Edits to a minibinder against ribosomal protein bS20

The surface that the binder covered was mostly helical and rich in arginine, with a few nonpolar side chains among the charges. It belonged to the small ribosomal subunit protein bS20 from the SAR202 cluster, a member of a family that binds ribosomal RNA.

Target sequence: MPAAKARRQSVKNSQRNGSVRTATRTSIGKALRSVEGGDVDAATTSVGDAIRSIDLAVRKGLMHRNAAARRKSRISARLNKLQNA

Starting binder, 94 residues: SVEEELELLEKLDKLLTELLEEIKSGKLTKESVVRYTVKFGRILKKLPSEEAFEDIKKYFSKIPDEKAREKAIESIKRMYETAKKRKEAAEANQ

In silico complex, binder last:
């Protein structure tokens, strides 16, 4: 009976998805903190990292594409304001 | 704090997604529009950012019932302006 294997794989998928959600939230938080700190180079890097993490979450079905678009737009706009300040 | 802002933005994004789904499915009622307006207003009270206000307005513009749409946009604009003035007043006292 492969039921135990199916259960183990379901638990592993849930744990991996949780890690992706957490990593995405952490990267967005880092991007926001970096922009608030005013270091354009650090903010540019962290915003890029956050965008990549958001895109991964969408590909894995963990974030609705509309929510992803809003979050990317917000952090990009904040970076743009910092760059133009 | 950034953590508080992130929590508020996550709540905002969840509500916006739910609103859009109710608009698409035809399940949106006048009462549910009022409930969304209150929930969005609570977020704007703590996070009176132009970004959040414009997102809410964009989605409210998709409400089919013209009267409900106009009232909701007017209400959220008033809530945003009030919250923005309070934040500016608090910062001026620093």
């Amino acid at each position: 009976m492969p039921a135990a294997k199916a259960r183990r794989q379901s638990v592993k998928n849930s744990q991996r998805n949780g890690s992706v959600r957490t990593a995405t939230r952490t990267s967005i938080g880092k991007a926001l903190r970096s922009v608030e700190g005013g270091d354009v180079d650090a903010a540019t890097t962290s915003v890029g990292d956050a965008i990549r993490s958001i895109d991964l979450a969408v590909r894995k079905g963990l974030m609705h594409r509309n929510a992803a678009a809003r979050r990317k737009s917000r952090i990009s706009a904040r970076l743009n304001k910092l760059q133009n300040a | 704090s950034v953590e508080e802002e992130l929590e508020l933005l996550e709540k905002l994004d969840k509500l916006l997604t739910e609103l859009l789904e109710e608009i698409k499915s035809g399940k949106l009622t006048k009462e549910s529009v009022v409930r969304y307006t209150v929930k969005f207003g609570r977020i704007l009270k703590k996070l009176p950012s132009e970004e959040a206000f414009e997102d809410i307005k964009k989605y409210f513009s998709k409400i089919p019932d013209e009267k409900a749409r106009e009232k909701a946009i007017e209400s959220i604009k008033r809530m945003y302006e009030t919250a923005k003035k309070r934040k500016e007043a608090a910062e001026a006292n620093q």

One helical stretch of the target contributed R25, I28, G29, L32, R33 and E36. Another contributed N66, A67, R70, R71, R74, A77, R78 and K81, with H64 in the loop before it. All structures and effects on binding described here were computed by a prediction model, and none was measured. Each mutant was made from the working design, the best ranked up to that point, and compared with it. At first this was the starting binder, which the model could not place on the target with confidence.

Mutant 1 carried E5->Q, L9->F and E10->D in the binder's first helix and E51->Y in its third. With the starting binder unplaced, the old residues had no contacts to assign. The mutant ranked worse and was dropped. Its own placement was also uncertain, so contacts could not explain the decline.

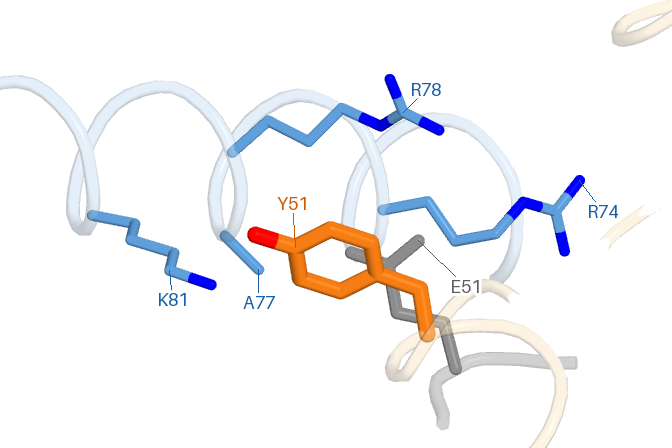
E51->Y beside target R74, A77, R78 and K81, with the old side chain in gray, the new one in orange and the target's residues in blue. Throughout, dashed lines are the polar contacts of just the one model drawn; the text follows the consensus of the predictions, so the two can differ.

Mutant 2 combined L6->F, L9->M and E21->Y in the first helix with D55->E in the third, again at positions with no known partners. Predicted binding was weaker, and the edits were discarded. No dependable binding arrangement emerged, and no single edit could be blamed.

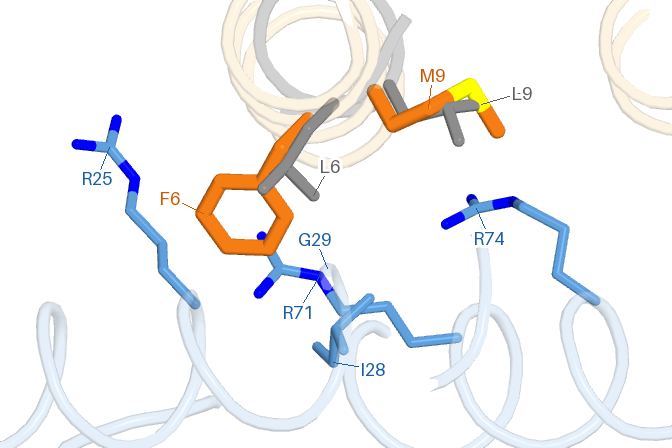
L6->F and L9->M with target R25, I28, G29, R71 and R74.

Mutant 3 made E10->P and D13->K, replacing two acids of the still unplaced first helix. By the model it was less likely to bind, and the starting binder remained the working design. The mutant's position was as doubtful as before. Proline disrupts helices and lysine adds positive charge against a basic target, so either might have done harm.

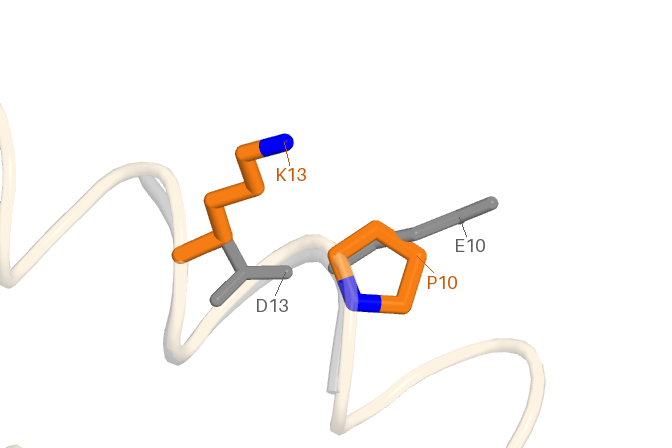
D13->K and E10->P, with the old binder laid onto the new pose and no target residue close enough to draw.

Mutant 4 had the single edit S49->D, in the loop leading into the binder's third helix, where the serine had no assignable contacts. It ranked better and became the working design. The model now settled on an arrangement in which D49 formed salt bridges with target R74 and R78. These arginines lie a helical turn apart, so one carboxylate can reach both. That pairing probably helped anchor the binder in a way that a neutral serine could not.

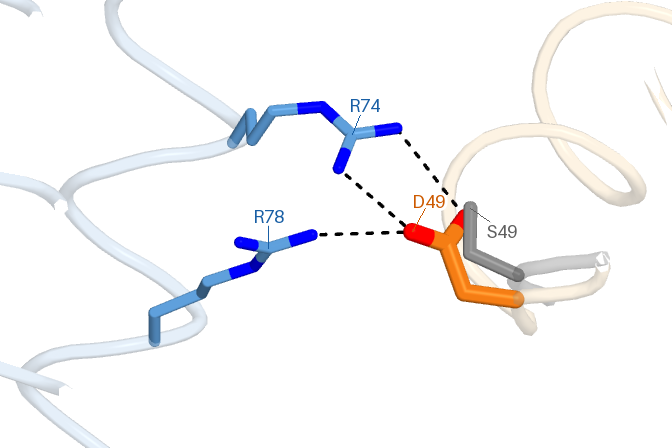
S49->D with target R74 and R78.

Mutant 5 reversed two charges in the first helix with E3->K and E10->R. Both glutamates had formed salt bridges with target R25, and E10 had also rested against its side chain. The pair was predicted to be strongly deleterious and was rejected. The binder no longer had a well-defined place on the target. Attraction to R25 had presumably turned into repulsion, although the share of each edit was unknown.

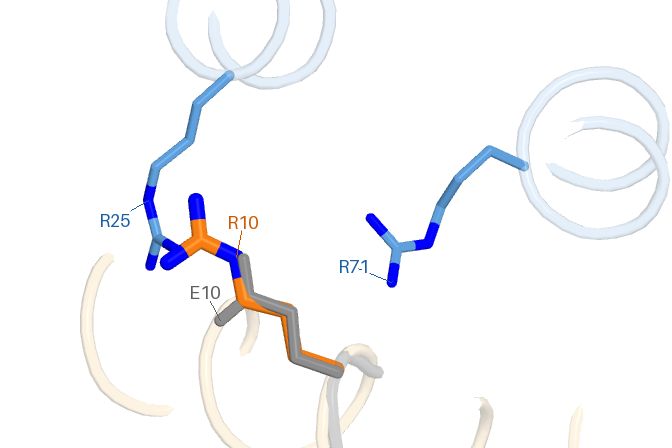
E10->R with target R25 and R71, the variant laid onto the earlier design's pose.

Mutant 6 introduced T17->D farther along the first helix, where the threonine had only grazed target R70. The edit was predicted to be beneficial and was kept. D17 formed a salt bridge with R70. The likely gain came from giving a nearby arginine a charged partner in place of a marginal neutral contact.

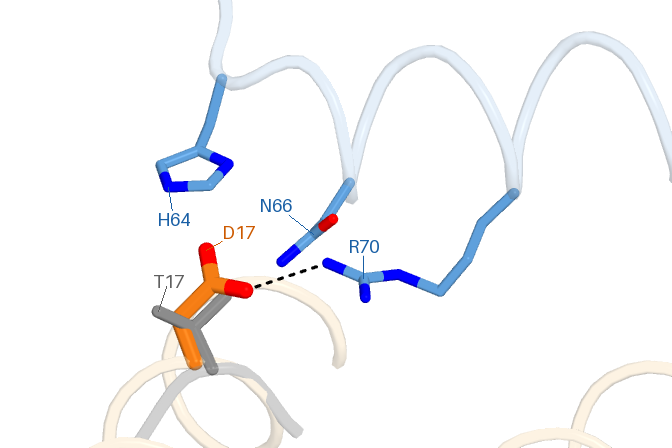
T17->D with target H64, N66 and R70.

Mutant 7 shortened an acid in the third helix with E51->D. The glutamate had formed a salt bridge with target R78. This mutant ranked worse and was set aside. D51 made only glancing contact with target R74, A77 and K81. Binder D13 and D55 gained salt bridges to R74, while E5 lost its own, and L9 and D13 drew away from target R71 and A67, respectively. The charge was unchanged, which suggested that the extra methylene of glutamate was needed to reach R78.

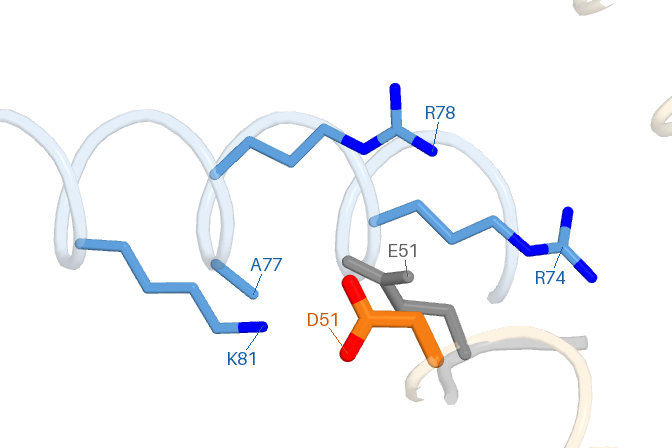
E51->D with target R74, A77, R78 and K81.

Mutant 8 carried L9->R. The leucine, in the first helix, had lain against target R71 and R74. Predicted binding was much weaker, so leucine was retained. The model could no longer position the binder reliably. An arginine's hydrocarbon stem offers a nonpolar surface to a leucine, but a further positive charge beside two arginines would probably be repelled.

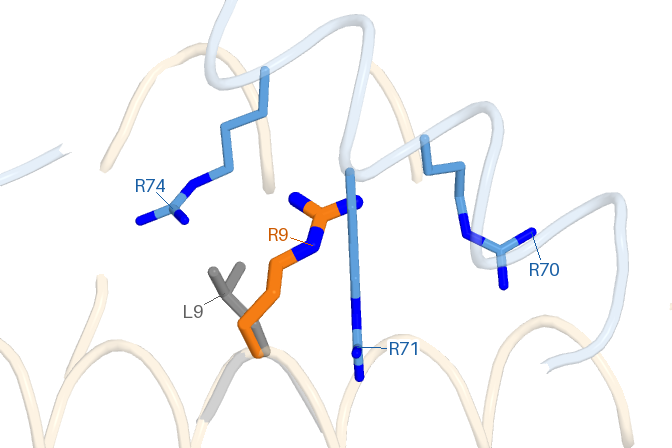
L9->R with target R70, R71 and R74.

Mutant 9 enlarged another first-helix leucine with L6->F. L6 had nestled against target R25 and I28. The mutant ranked far worse and was not kept. The ring preserved those contacts and also reached target G29 and L32, but its neighbours shifted. Binder V2 traded target G29 for E36, E5 lost its salt bridge to R74, and L9 left R71, while D13 picked up R71 and R74. The extra bulk appeared to push the helix out of its earlier fit, at a cost that the added contacts did not repay.

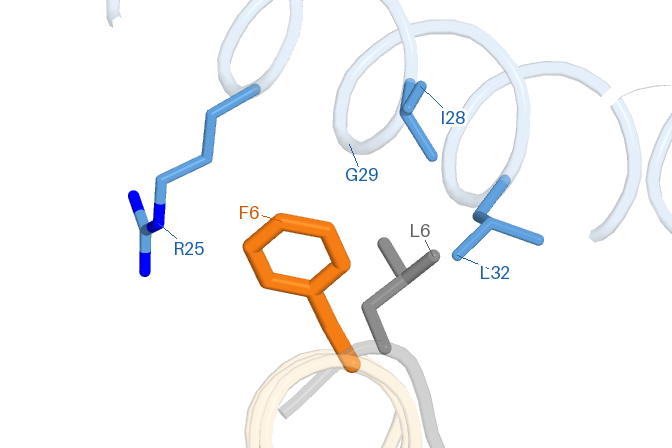
L6->F with target R25, I28, G29 and L32, the old binder laid onto the new pose.

Mutant 10 paired E7->D in the first helix with D55->N in the third. E7 had brushed target R25, and D55 had rested on target R70. The model judged this mutant more likely to bind, and both edits entered the working design. D7 formed a salt bridge with R25, binder E3 gained a backbone hydrogen bond to the same arginine, and N55 stayed against R70. A firmer hold on R25 was a plausible reason, though neither edit was tested alone.

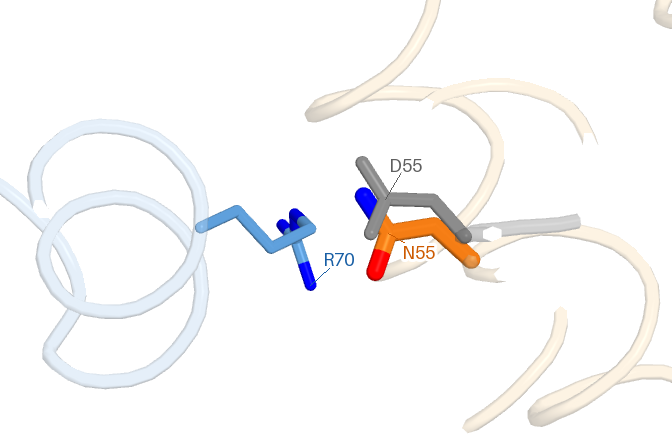
D55->N with target R70.

Mutant 11 returned to the leucine lying against target R71 and R74, with L9->Y. The edit was predicted to be highly deleterious and was discarded. Y9 touched R74 but not R71, and binder E5, D49 and E51 all lost their salt bridges to R74. Binder D13 gained a bridge to R74 and contacts with target R70, evidently without making up the difference. The large ring probably disturbed R74 and the acids around it. Together with the arginine result, this suggested that position 9 suited a compact, uncharged side chain.

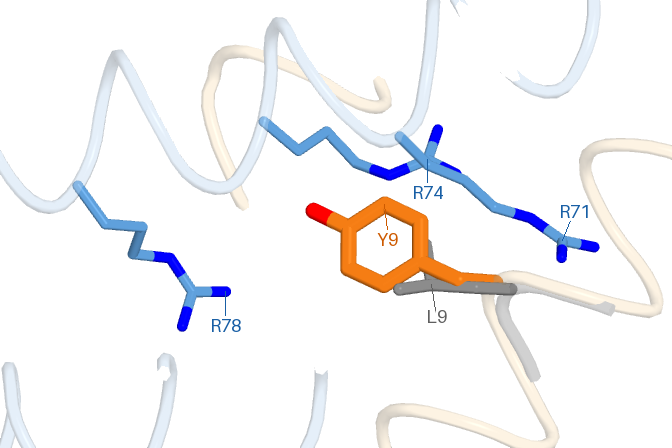
L9->Y with target R71, R74 and R78.

Mutant 12 made L20->E, late in the first helix, where the leucine had been in faint contact with target N66. The edit was predicted to be neutral, and the working design stayed as it was. E20 formed a hydrogen bond with N66. At the edge of the interface, such a bond may gain little over the bonds both groups could make with water.

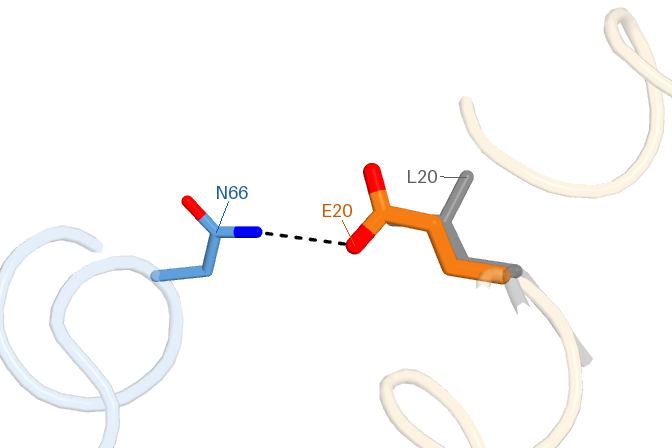
L20->E with target N66.

Mutant 13 carried L6->W, again replacing the leucine against target R25 and I28. By the model it was far less likely to bind, and L6 stayed. W6 touched both residues and extended to target R71, and binder D13 gained a backbone hydrogen bond to R70. However, binder V2 lost target L32, and E3 lost its backbone hydrogen bond to R25. As with phenylalanine, an aromatic side chain seemed too large to fit without displacing the start of the helix.

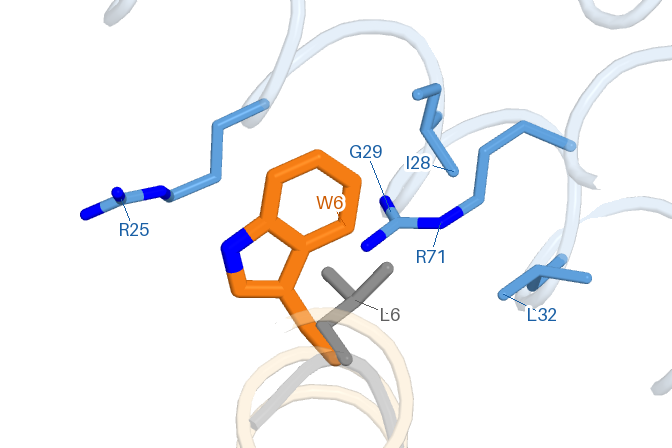
L6->W with target R25, I28, G29, L32 and R71.

Mutant 14 made F40->I in the binder's second helix, at a residue with no consistent contact with the target. It ranked about the same and was not carried forward. I40 also stayed off the target, and binder E51 stopped resting against target R74. A nonpolar substitution away from the interface apparently mattered little to predicted binding.

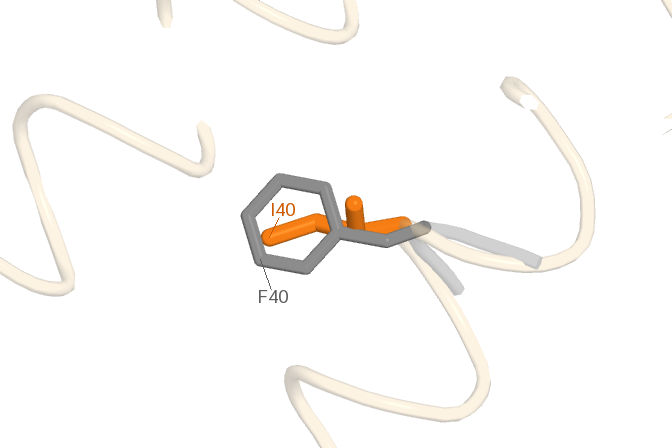
F40->I, with no target residue close enough to draw.

Mutant 15 combined E3->K and L6->R. E3 had made a backbone hydrogen bond to target R25 and a salt bridge with R33, and L6 had sat against R25 and I28. Predicted binding fell sharply, and the mutant was rejected. Its placement became too uncertain to assign contacts. Added positive charge near R25 and R33 was a likely cause, as was the loss of the leucine. E3->K had now featured in two large declines, but never by itself.

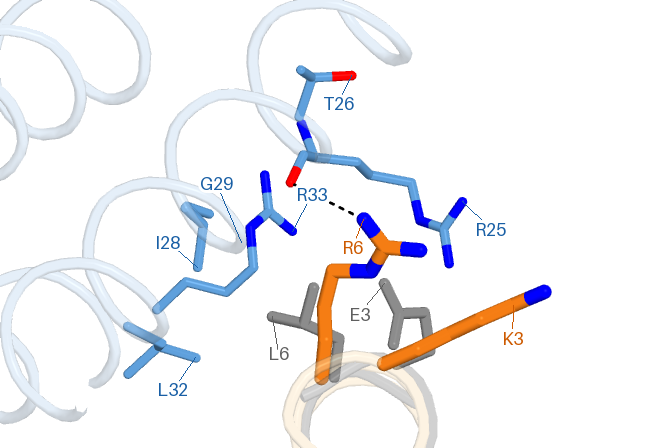
L6->R and E3->K with target R25, T26, I28, G29, L32 and R33.

Mutant 16 brought together L20->E, F53->Y and Y59->D, the latter two in the third helix, and T82->R in the fourth. L20 had skimmed target N66, Y59 had hydrogen-bonded to target R70, and F53 and T82 had no lasting target contacts. The mutant ranked better, and all four edits were adopted. E20 bonded to N66 and this time also formed a salt bridge with R70. D59 only grazed R70, while Y53 and R82 remained off the target. Removing the tyrosine may have freed R70 to pair with E20. Since L20->E alone had been neutral, the gain seemed to require at least one of the other edits, but which one was unresolved.

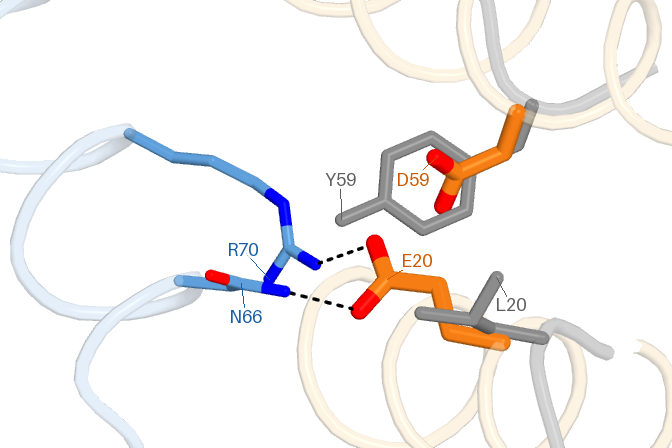
L20->E and Y59->D with target N66 and R70.

Mutant 17 carried L16->V in the first helix, where the leucine had lain against target R70. Predicted binding was weaker, and the edit was dropped. V16 still touched R70, but binder D17 lost contact with target H64, and E20 lost both its hydrogen bond to N66 and its salt bridge to R70. Valine is shorter and less favorable in helices, so it may have supported this end of the interface less well.

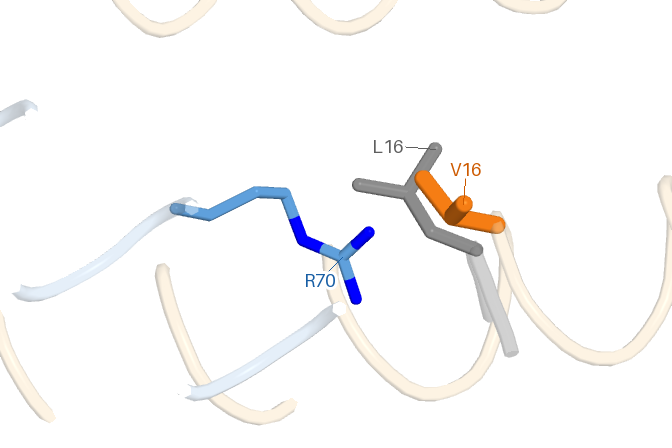
L16->V with target R70.

The best design overall was mutant 16, which ranked far better than the starting binder and had a confidently predicted interface. It carried E7->D, T17->D, L20->E, S49->D, F53->Y, D55->N, Y59->D and T82->R.

Final sequence: SVEEELDLLEKLDKLLDELEEEIKSGKLTKESVVRYTVKFGRILKKLPDEEAYENIKKDFSKIPDEKAREKAIESIKRMYERAKKRKEAAEANQ

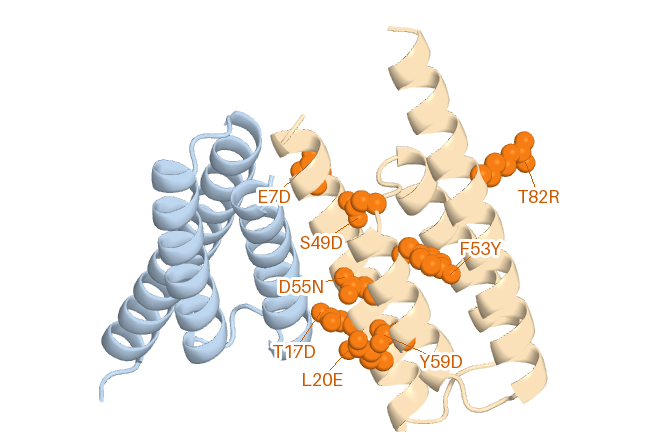
The final complex, with the target in pale blue, the binder in pale orange and the side chains that differ from the start as orange spheres.

The predictions favored a binder that met the target's arginines with acids, mostly along its first helix. Binder D7 and E10 paired with target R25, E3 with R33, D13 with R70 and R71, and D17 and E20 with R70. Binder E5 and D49 engaged R74 and R78, with E51 also bridging to R78, although E5 lay close to the like charge of target E36. The clearest single gains came from aspartates at 49 and 17. Reach appeared to matter as well as charge, since position 51 did better with glutamate than with aspartate.

Between the acids, the predictions favored aliphatic side chains of moderate size: binder L6 against target R25 and I28, L9 against R71 and R74, and L16 against R70. Binder V2 covered G29, L32 and R33, but was never varied. The changes to avoid, by the model, were aromatic rings at 6 and 9, valine at 16, and positive charge on the binding face of the first helix, shown alone at 9 and in combinations at 3, 6 and 10. An added contact was no guarantee of stronger predicted binding, especially when it came with the loss of neighbouring ones.